Client: How does an antibody grip a mostly helical surface where small alanine and glycine residues lie among long, flexible polar side chains? My target is a bacterial DUF1330 domain-containing protein, and my binder is an antibody Fv.

Target: MSVLVLVQGNPKPDKAEILQQYQQVARAVIGKHGGQPVARGSGIGSLHGAHKWQVGIVIRFPDEASVRAWYADPDYQKVLPLRDQAYGEGELEITMFQE

Starting design: VH: EVQLQQSGPELVQPGASVKISCKTSGYIFTLFSMHWVKQSHGKSLEWIGGIEPDDGETSYKQSFKDKATLTVDKSSSTAYMELNSLTSEDSAVYYCATSYLAYWGQGTLVTVSA VL: DILLTQSPAILSVSPGERVSFSCRASQSIIHHLHWFQQRINGSPRLLIEYVSNLLSGIPSRFSGSGSGTDFTLTINSVESEDIADYYCQQDRYPPATFGSGTKLEIK

Folding the sequences together gives this model.
């Protein structure tokens, strides 16, 4: 059963080059593990809740094991310091949903 | 902006060696692997090998293990490939490329004269 | 080594036409198939990774499909800037290998 991964984030505007480096590797490893981008959007406001997310991405994976394989992949783990530089604490959420 | 700048063309004699450089900028050199690819005139692309800049660990296609040597210089963010015992079959354009072949250098033409 | 067979060797089409490039693997590579564009005197450029995932900045007229051993790159409506050689590449089984390429020409 496929799993949807929802990515919501507020990347730092002065870290665009770091973000691009992270995203290049993240995209490749997501693809390696069968992730397929379904949708991407820019934030247009919040209907309820405290966060005003600037970016939303939906990725479909074939199953939960594939999501966890992506997240545990050494190539992905190696670029997490770039992700931490690109986003502030509490400014990135990555969640899984059974479809 | 990620840039991979390779050294200029080489005209060399058979039996000689050549060392091609790939100077990088715009990303953290030690976090991405570097790969080398051969393109002979009128032919497809052929992966040679790769190197991890942080510890220097290499991997090679079997046919290139005795031909190519990959190294890095972390202080200058530069990768190198040395080709030894050159023959006319080594005449080609050689490219460096980052992890997952996402960014490529401009290529270095090596011509082995008779 | 995995052999990737691209066909045809040359595609010659008019601007605005739809064109498809074929790549066949000698054994299943699941979804580990990538497409590159190389313009004359240029370096290879990654267009599509993992069959169908377009890289940032690649026009939406490019798409990819297939699985296992048979893969297709499609340009929905060819433009003059698409004149190039196109290569498929696999990295499921070491060593990574490339197809022989298909040259796209515009009439």
């Amino acid at each position: 059963m496929s799993v949807l991964v929802l990515v919501q984030g507020n990347p730092k505007p002065d870290k665009a080059e770091i973000l691009q480096q992270y995203q290049q590797v993240a995209r490749a490893v997501i693809g390696k593990h069968g992730g397929q981008p379904v949708a991407r959007g820019s934030g247009i406001g919040s209907l309820h809740g405290a966060h005003k997310w600037q970016v939303g991405i939906v990725i479909r994976f074939p199953d939960e094991a594939s999501v966890r394989a992506w997240y545990a992949d050494p190539d992905y783990q190696k670029v997490l310091p770039l992700r931490d530089q690109a986003y502030g604490e509490g400014e990135l959420e990555i969640t899984m949903f059974q479809e | 902006e990620v840039q991979l700048q390779q050294s200029g063309p080489e005209l060399v004699q058979p039996g000689a060696s050549v060392k091609i450089s790939c100077k990088t900028s715009g990303y953290i050199f030690t976090l991405f692997s570097m790969h080398w690819v051969k393109q002979s005139h009128g032919k497809s692309l052929e992966w040679i090998g790769g190197i991890e800049p942080d510890d220097g660990e290499t991997s090679y296609k079997q046919s290139f293990k005795d031909k190519a040597t990959l190294t890095v210089d972390k202080s200058s963010s530069t990768a190198y490939m040395e080709l030894n015992s050159l023959t006319s079959e080594d005449s080609a354009v050689y490219y460096c490329a980052t992890s997952y072949l996402a960014y490529w250098g401009q290529g270095t033409l090596v011509t082995v004269s008779a | 080594d995995i052999l990737l067979t691209q066909s045809p060797a040359i595609l010659s089409v008019s601007p605005g036409e739809r064109v498809s490039f074929s790549c066949r693997a000698s054994q299943s590579i699941i979804h580990h198939l990538h497409w590159f564009q190389q313009r004359i005197n240029g370096s290879p450029r990654l267009l599509i990774e993992y069959v169908s995932n377009l890289l940032s900045g690649i026009p939406s007229r490019f798409s990819g499909s297939g699985s296992g051993t048979d893969f297709t790159l499609t340009i929905n409506s060819v433009e003059s800037e698409d004149i190039a050689d196109y290569y498929c590449q696999q990295d499921r089984y070491p060593p990574a290998t490339f197809g022989s390429g298909t040259k796209l020409e515009i009439k």

Consultant: Such a site offers shallow nonpolar patches and exposed backbone, and any polar group stripped of water needs a new partner. The structures and binding changes here are computed from modelled interfaces, not measured. HC and LC mark the binder's heavy and light chains, each numbered sequentially. Each variant is compared with the template, the best design so far.

Client: What does HC I28T do? In CDR-H1, the backbone of Ile28 hydrogen-bonds to target Gln21.

Consultant: The variant ranks about level, so the template stays. Threonine keeps the same bond, which needs no particular side chain and may explain the tie.

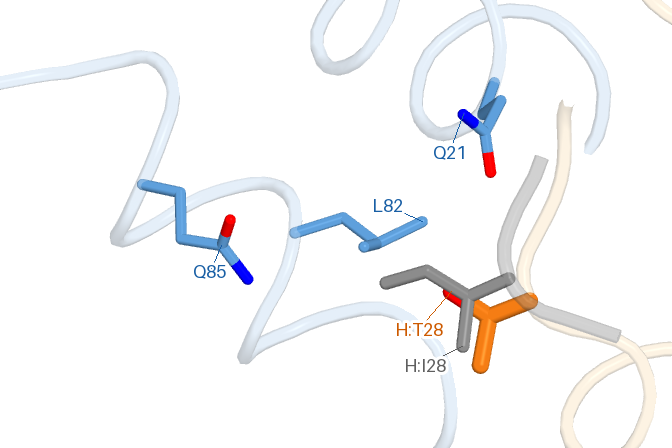
HC I28T is shown near target Gln21, Leu82 and Gln85, with the old side chain gray, the new one orange and target residues blue. Throughout, dashed lines are the polar contacts of just the one model drawn; a bond that most other predictions lack is treated as absent in the text.

Client: And LC I30V with LC P94S? Neither original residue, in CDR-L1 and CDR-L3 respectively, has a lasting target contact.

Consultant: Predicted binding is essentially unchanged, and neither is kept. The new residues make no lasting contact either, although LC Ser52 gains a hydrogen bond to target Gln36.

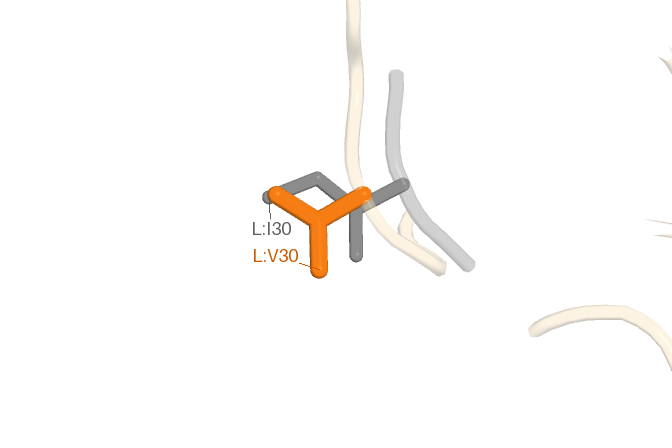
LC I30V is shown, with no target residue close enough to draw.

Client: What about LC E49T? This framework glutamate rests against target Ala28 and hydrogen-bonds to its backbone.

Consultant: It ranks lower and is dropped. Threonine only grazes Ala28, and LC Asn53 loses its bond to the backbone of target Gly35. The shorter side chain probably cannot span the gap.

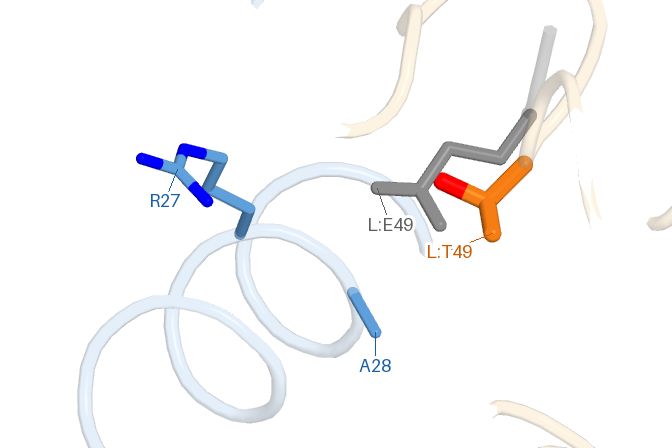
LC E49T appears beside target Arg27 and Ala28.

Client: LC Tyr50, in CDR-L2, lies against target Ala28, Gly31 and Lys32. How does Y50V fare?

Consultant: It ranks far worse, and the binder can no longer be placed with confidence. I infer that a small, branched valine cannot cover the shallow stretch of helix that a flat ring does. Tyrosine stays.

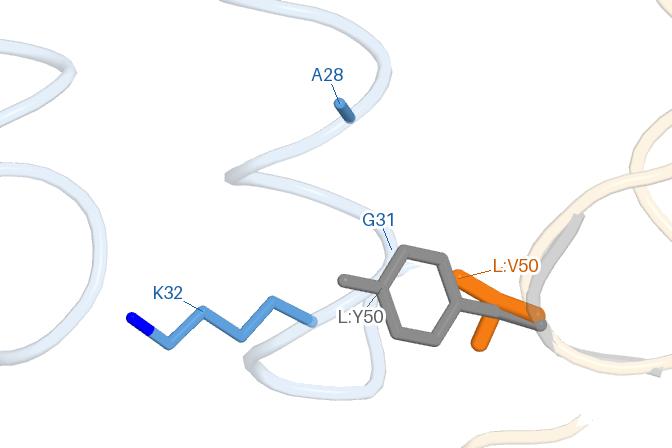
LC Y50V is overlaid on the template's pose, with target Ala28, Gly31 and Lys32.

Client: Suppose LC Y50I comes with LC H32Y? His32 only brushes target Lys32, which Tyr50 also touches.

Consultant: The pair is predicted to impair binding severely and gives no reliable pose. The effects cannot be separated, but a tyrosine added nearby does not appear to substitute for the one removed.

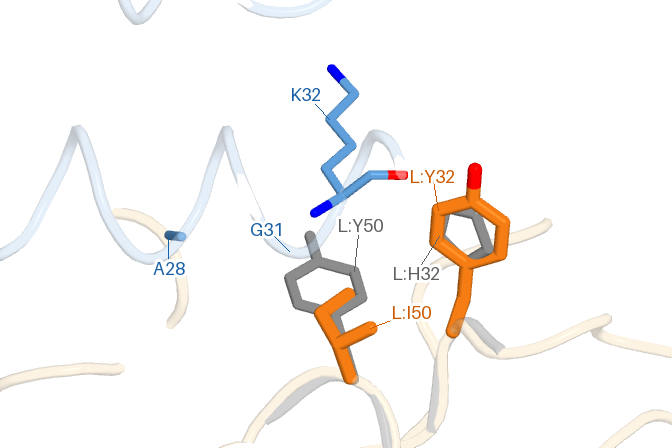
LC Y50I and H32Y are overlaid on the template's pose, with target Ala28, Gly31 and Lys32.

Client: How about LC Y50L with LC N53Q? That changes both the ring on the helix and the CDR-L2 asparagine bonded to the backbone of target Gly35.

Consultant: This variant ranks far lower, with its placement too uncertain to read contacts. Leucine lacks a flat face and glutamine holds its amide farther out, so either could contribute. Neither is kept.

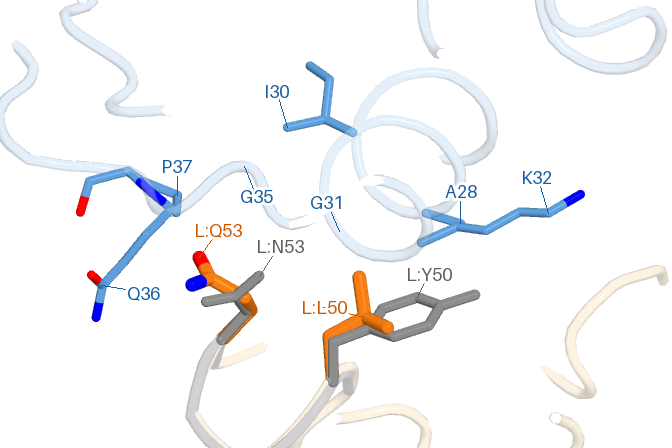
LC Y50L and N53Q are overlaid on the template's pose, near target Ala28, Gly31, Lys32 and Gly35.

Client: In CDR-H3, HC Tyr100 contacts target Ala28, Val29 and Asp75, and hydrogen-bonds to that aspartate. What happens with Y100F?

Consultant: The ranking hardly moves, so the template keeps tyrosine. Phenylalanine settles against target Val25 and Ala28, without the Asp75 bond. Elsewhere, the HC Thr30 backbone gains a bond to target Lys78, while the HC Gly26 backbone loses its bond to target Gln21. The hydroxyl seems dispensable.

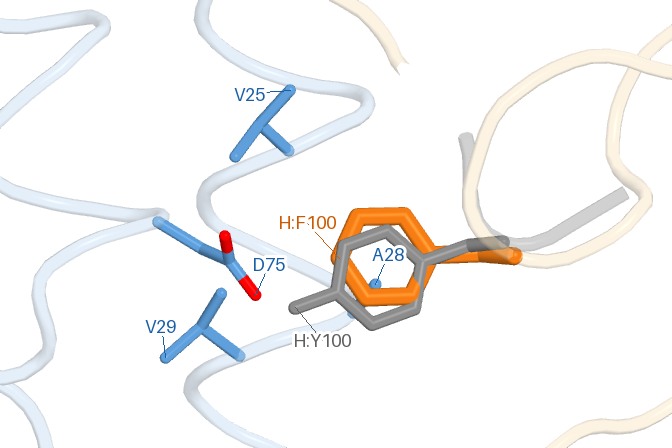
HC Y100F is shown among target Val25, Ala28, Val29 and Asp75.

Client: And LC Y50S, putting a small hydroxyl-bearing residue where the ring meets target Ala28, Gly31 and Lys32?

Consultant: The modelled interface deteriorates sharply, leaving no trustworthy arrangement, and serine is discarded. Apparently a hydroxyl is of little use without the ring's reach and surface.

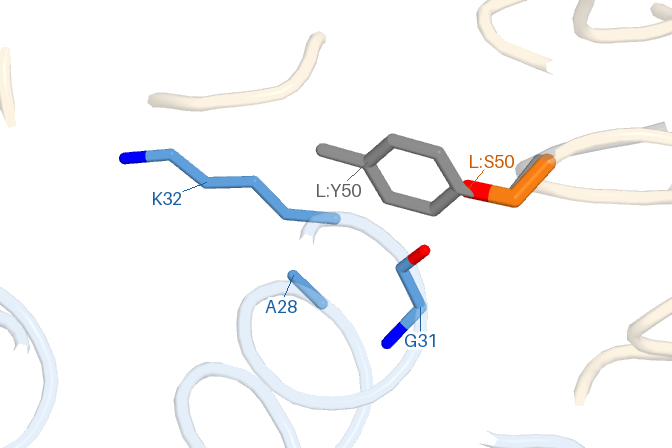
LC Y50S is shown with target Ala28, Gly31 and Lys32.

Client: What of LC H31E with LC Y50L? Besides Tyr50's helix contact, this involves His31 of CDR-L1, which touches target Gly34 and hydrogen-bonds to the backbone of Gly31 and Lys32.

Consultant: Together they rank far worse and are set aside, with no dependable pose. Glutamate normally cannot donate a hydrogen bond to backbone carbonyls as histidine can, but losing the tyrosine might account for the result by itself.

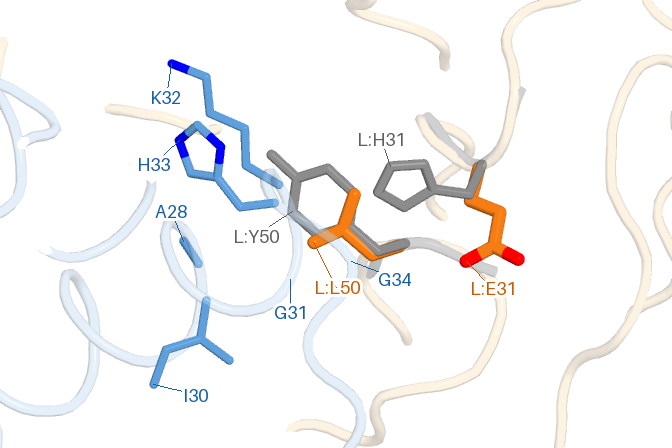
LC Y50L and H31E are overlaid on the template's pose, near target Ala28, Gly31, Lys32 and Gly34.

Client: How does HC Y100H compare? It puts a different ring where tyrosine meets target Ala28, Val29 and Asp75.

Consultant: It is predicted to impair binding, so the template stands. Histidine retains only the Ala28 contact. Since phenylalanine is tolerated, this patch probably prefers a larger, less polar ring.

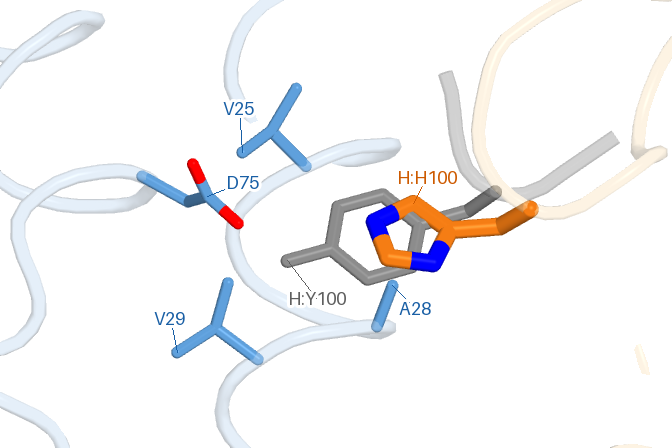
HC Y100H is shown among target Val25, Ala28, Val29 and Asp75.

Client: What about HC Y27H with LC I30E? Tyr27, in CDR-H1, leans on target Gln21, while Ile30 has no persistent contact.

Consultant: The variant ranks higher and becomes the template, carrying both mutations. His27 still leans on Gln21 and Glu30 finds no steady partner, so the contacts do not explain the gain. Neither mutation can take the credit alone.

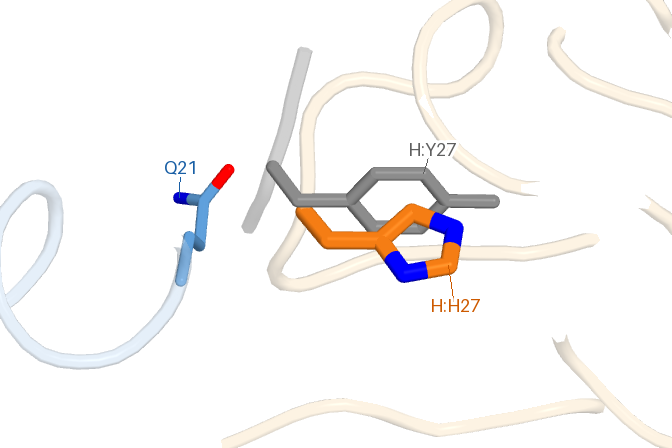
HC Y27H is shown beside target Gln21.

Client: On this template, what does LC Y50L do alone? Tyr50 still covers target Ala28, Gly31 and Lys32.

Consultant: It ranks far lower and is rejected. No convincing pose emerges, this time with no second mutation to share the blame. Hydrophobicity alone seems insufficient, which points toward tyrosine's shape.

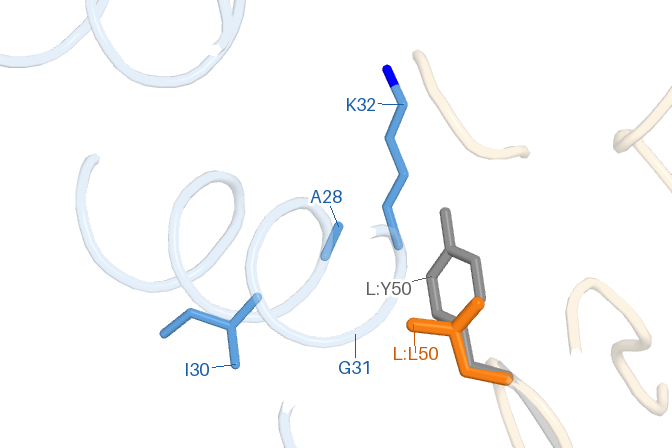
LC Y50L is overlaid on the template's pose, with target Ala28, Ile30, Gly31 and Lys32.

Client: And LC N53K, replacing the asparagine that bonds to the backbone of target Gly35?

Consultant: The modelled interface deteriorates greatly, and the binder's position becomes uncertain. A short, neutral amide may fit this backbone site where a long cation cannot, particularly with target Arg27 nearby. Asparagine stays.

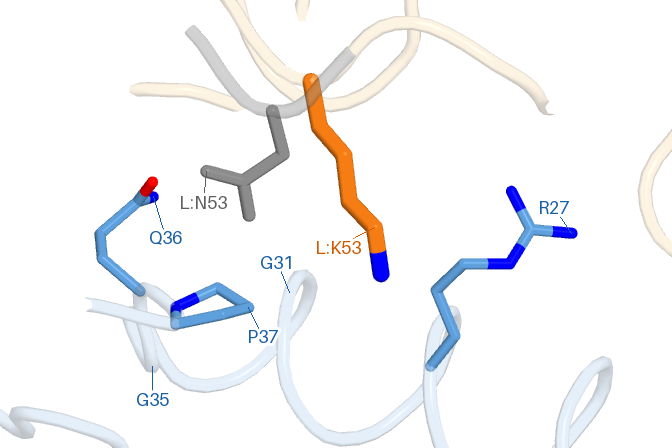
LC N53K is shown with target Arg27, Gly31, Gly35, Gln36 and Pro37.

Client: What does HC I28T do on the present template? Ile28 still bonds to target Gln21 through its backbone.

Consultant: Here it is predicted to improve binding, and it joins the template. Threonine keeps the backbone bond and adds a side-chain hydrogen bond to Gln21. HC Ser99 gains a bond to target Gln24, HC Leu31 trades target Lys78 and Leu82 for Val79, and HC Tyr100 picks up target Val25 while losing its Asp75 bond.

Pairing a hydroxyl with the glutamine amide plausibly helps. The same mutation is neutral in the starting design, where that bond does not form, so its value seems to depend on the surrounding sequence.

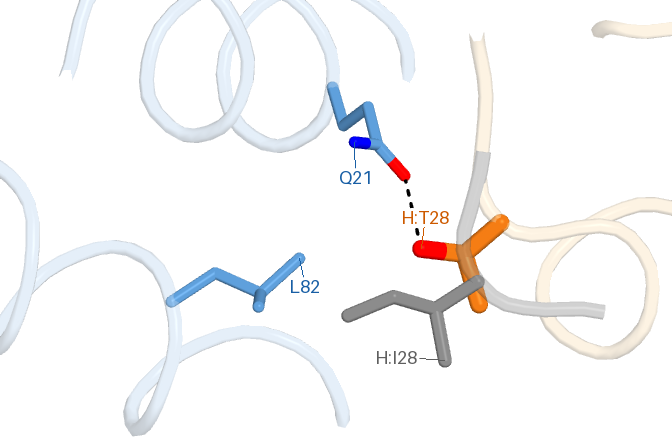
HC I28T is shown with target Gln21 and Leu82.

Client: How about HC L31F with LC Y50N? Leu31, in CDR-H1, now touches target Val25 and Val79, and Tyr50 keeps its helix contacts.

Consultant: That combination ranks far worse and is not adopted. Without a credible pose, there are no new contacts to describe. Losing tyrosine is the likelier cause, given the other variants, so phenylalanine's own effect remains unknown.

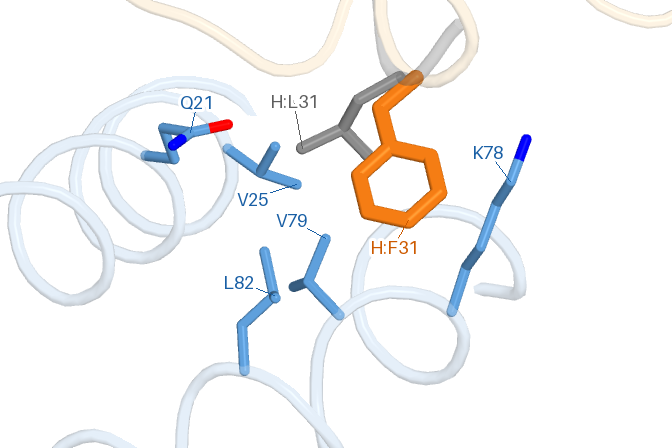
HC L31F is overlaid on the template's pose, near target Gln21, Val25, Lys78, Val79 and Leu82.

Client: And LC Y50D, placing an acid where the ring meets target Ala28, Gly31 and Lys32?

Consultant: It is predicted to impair binding heavily, and the complex has no well-defined geometry. Any attraction to Lys32 presumably fails to repay the lost packing and the cost of putting a charge against alanine and glycine.

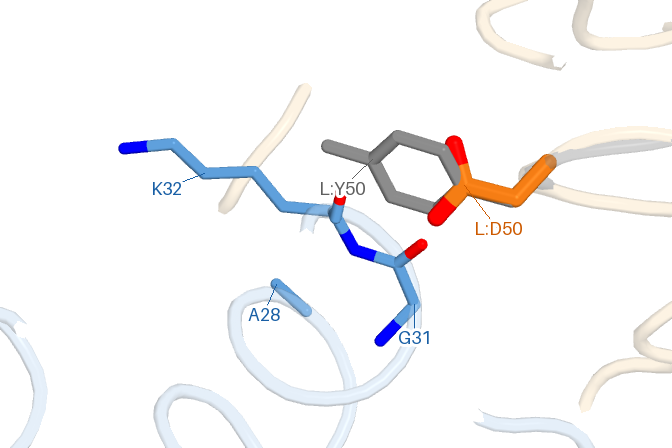
LC Y50D is overlaid on the template's pose, with target Ala28, Gly31 and Lys32.

Client: Which design comes out best overall?

Consultant: The one carrying HC Y27H, HC I28T and LC I30E. It ranks far better than the start, and its interface is predicted with confidence.

Final design: VH: EVQLQQSGPELVQPGASVKISCKTSGHTFTLFSMHWVKQSHGKSLEWIGGIEPDDGETSYKQSFKDKATLTVDKSSSTAYMELNSLTSEDSAVYYCATSYLAYWGQGTLVTVSA VL: DILLTQSPAILSVSPGERVSFSCRASQSIEHHLHWFQQRINGSPRLLIEYVSNLLSGIPSRFSGSGSGTDFTLTINSVESEDIADYYCQQDRYPPATFGSGTKLEIK

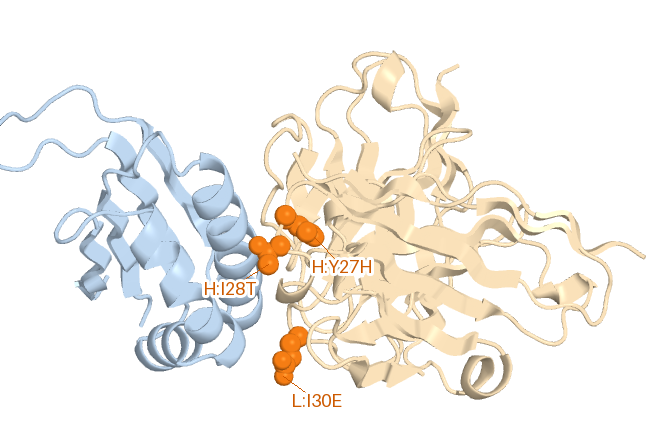
The whole final complex is shown with the target pale blue, the binder pale orange and the side chains that differ from the start as orange spheres.

Client: So what does this target want from a binder?

Consultant: The predictions most clearly favor tyrosine at LC 50, covering target Ala28, Gly31 and Lys32, though other aromatics are untested there. Around it they favor LC Asn53, bonded to the target's Gly35 backbone, and LC Glu49, which in the final model forms a salt bridge with target Arg27. LC His31 also bonds to target backbone, but no variant isolates its contribution.

On the heavy chain, they favor tyrosine or phenylalanine at HC 100, against target Val25 and Ala28. Threonine at HC 28, bonded to target Gln21, is favored once HC His27 and LC Glu30 are present.

They argue against aliphatic, small polar or acidic residues at LC 50, lysine at LC 53, threonine at LC 49 and histidine at HC 100. The modelled site seems best served by broad rings over its small helix residues, flanked by polar side chains long enough to meet its backbone and glutamines.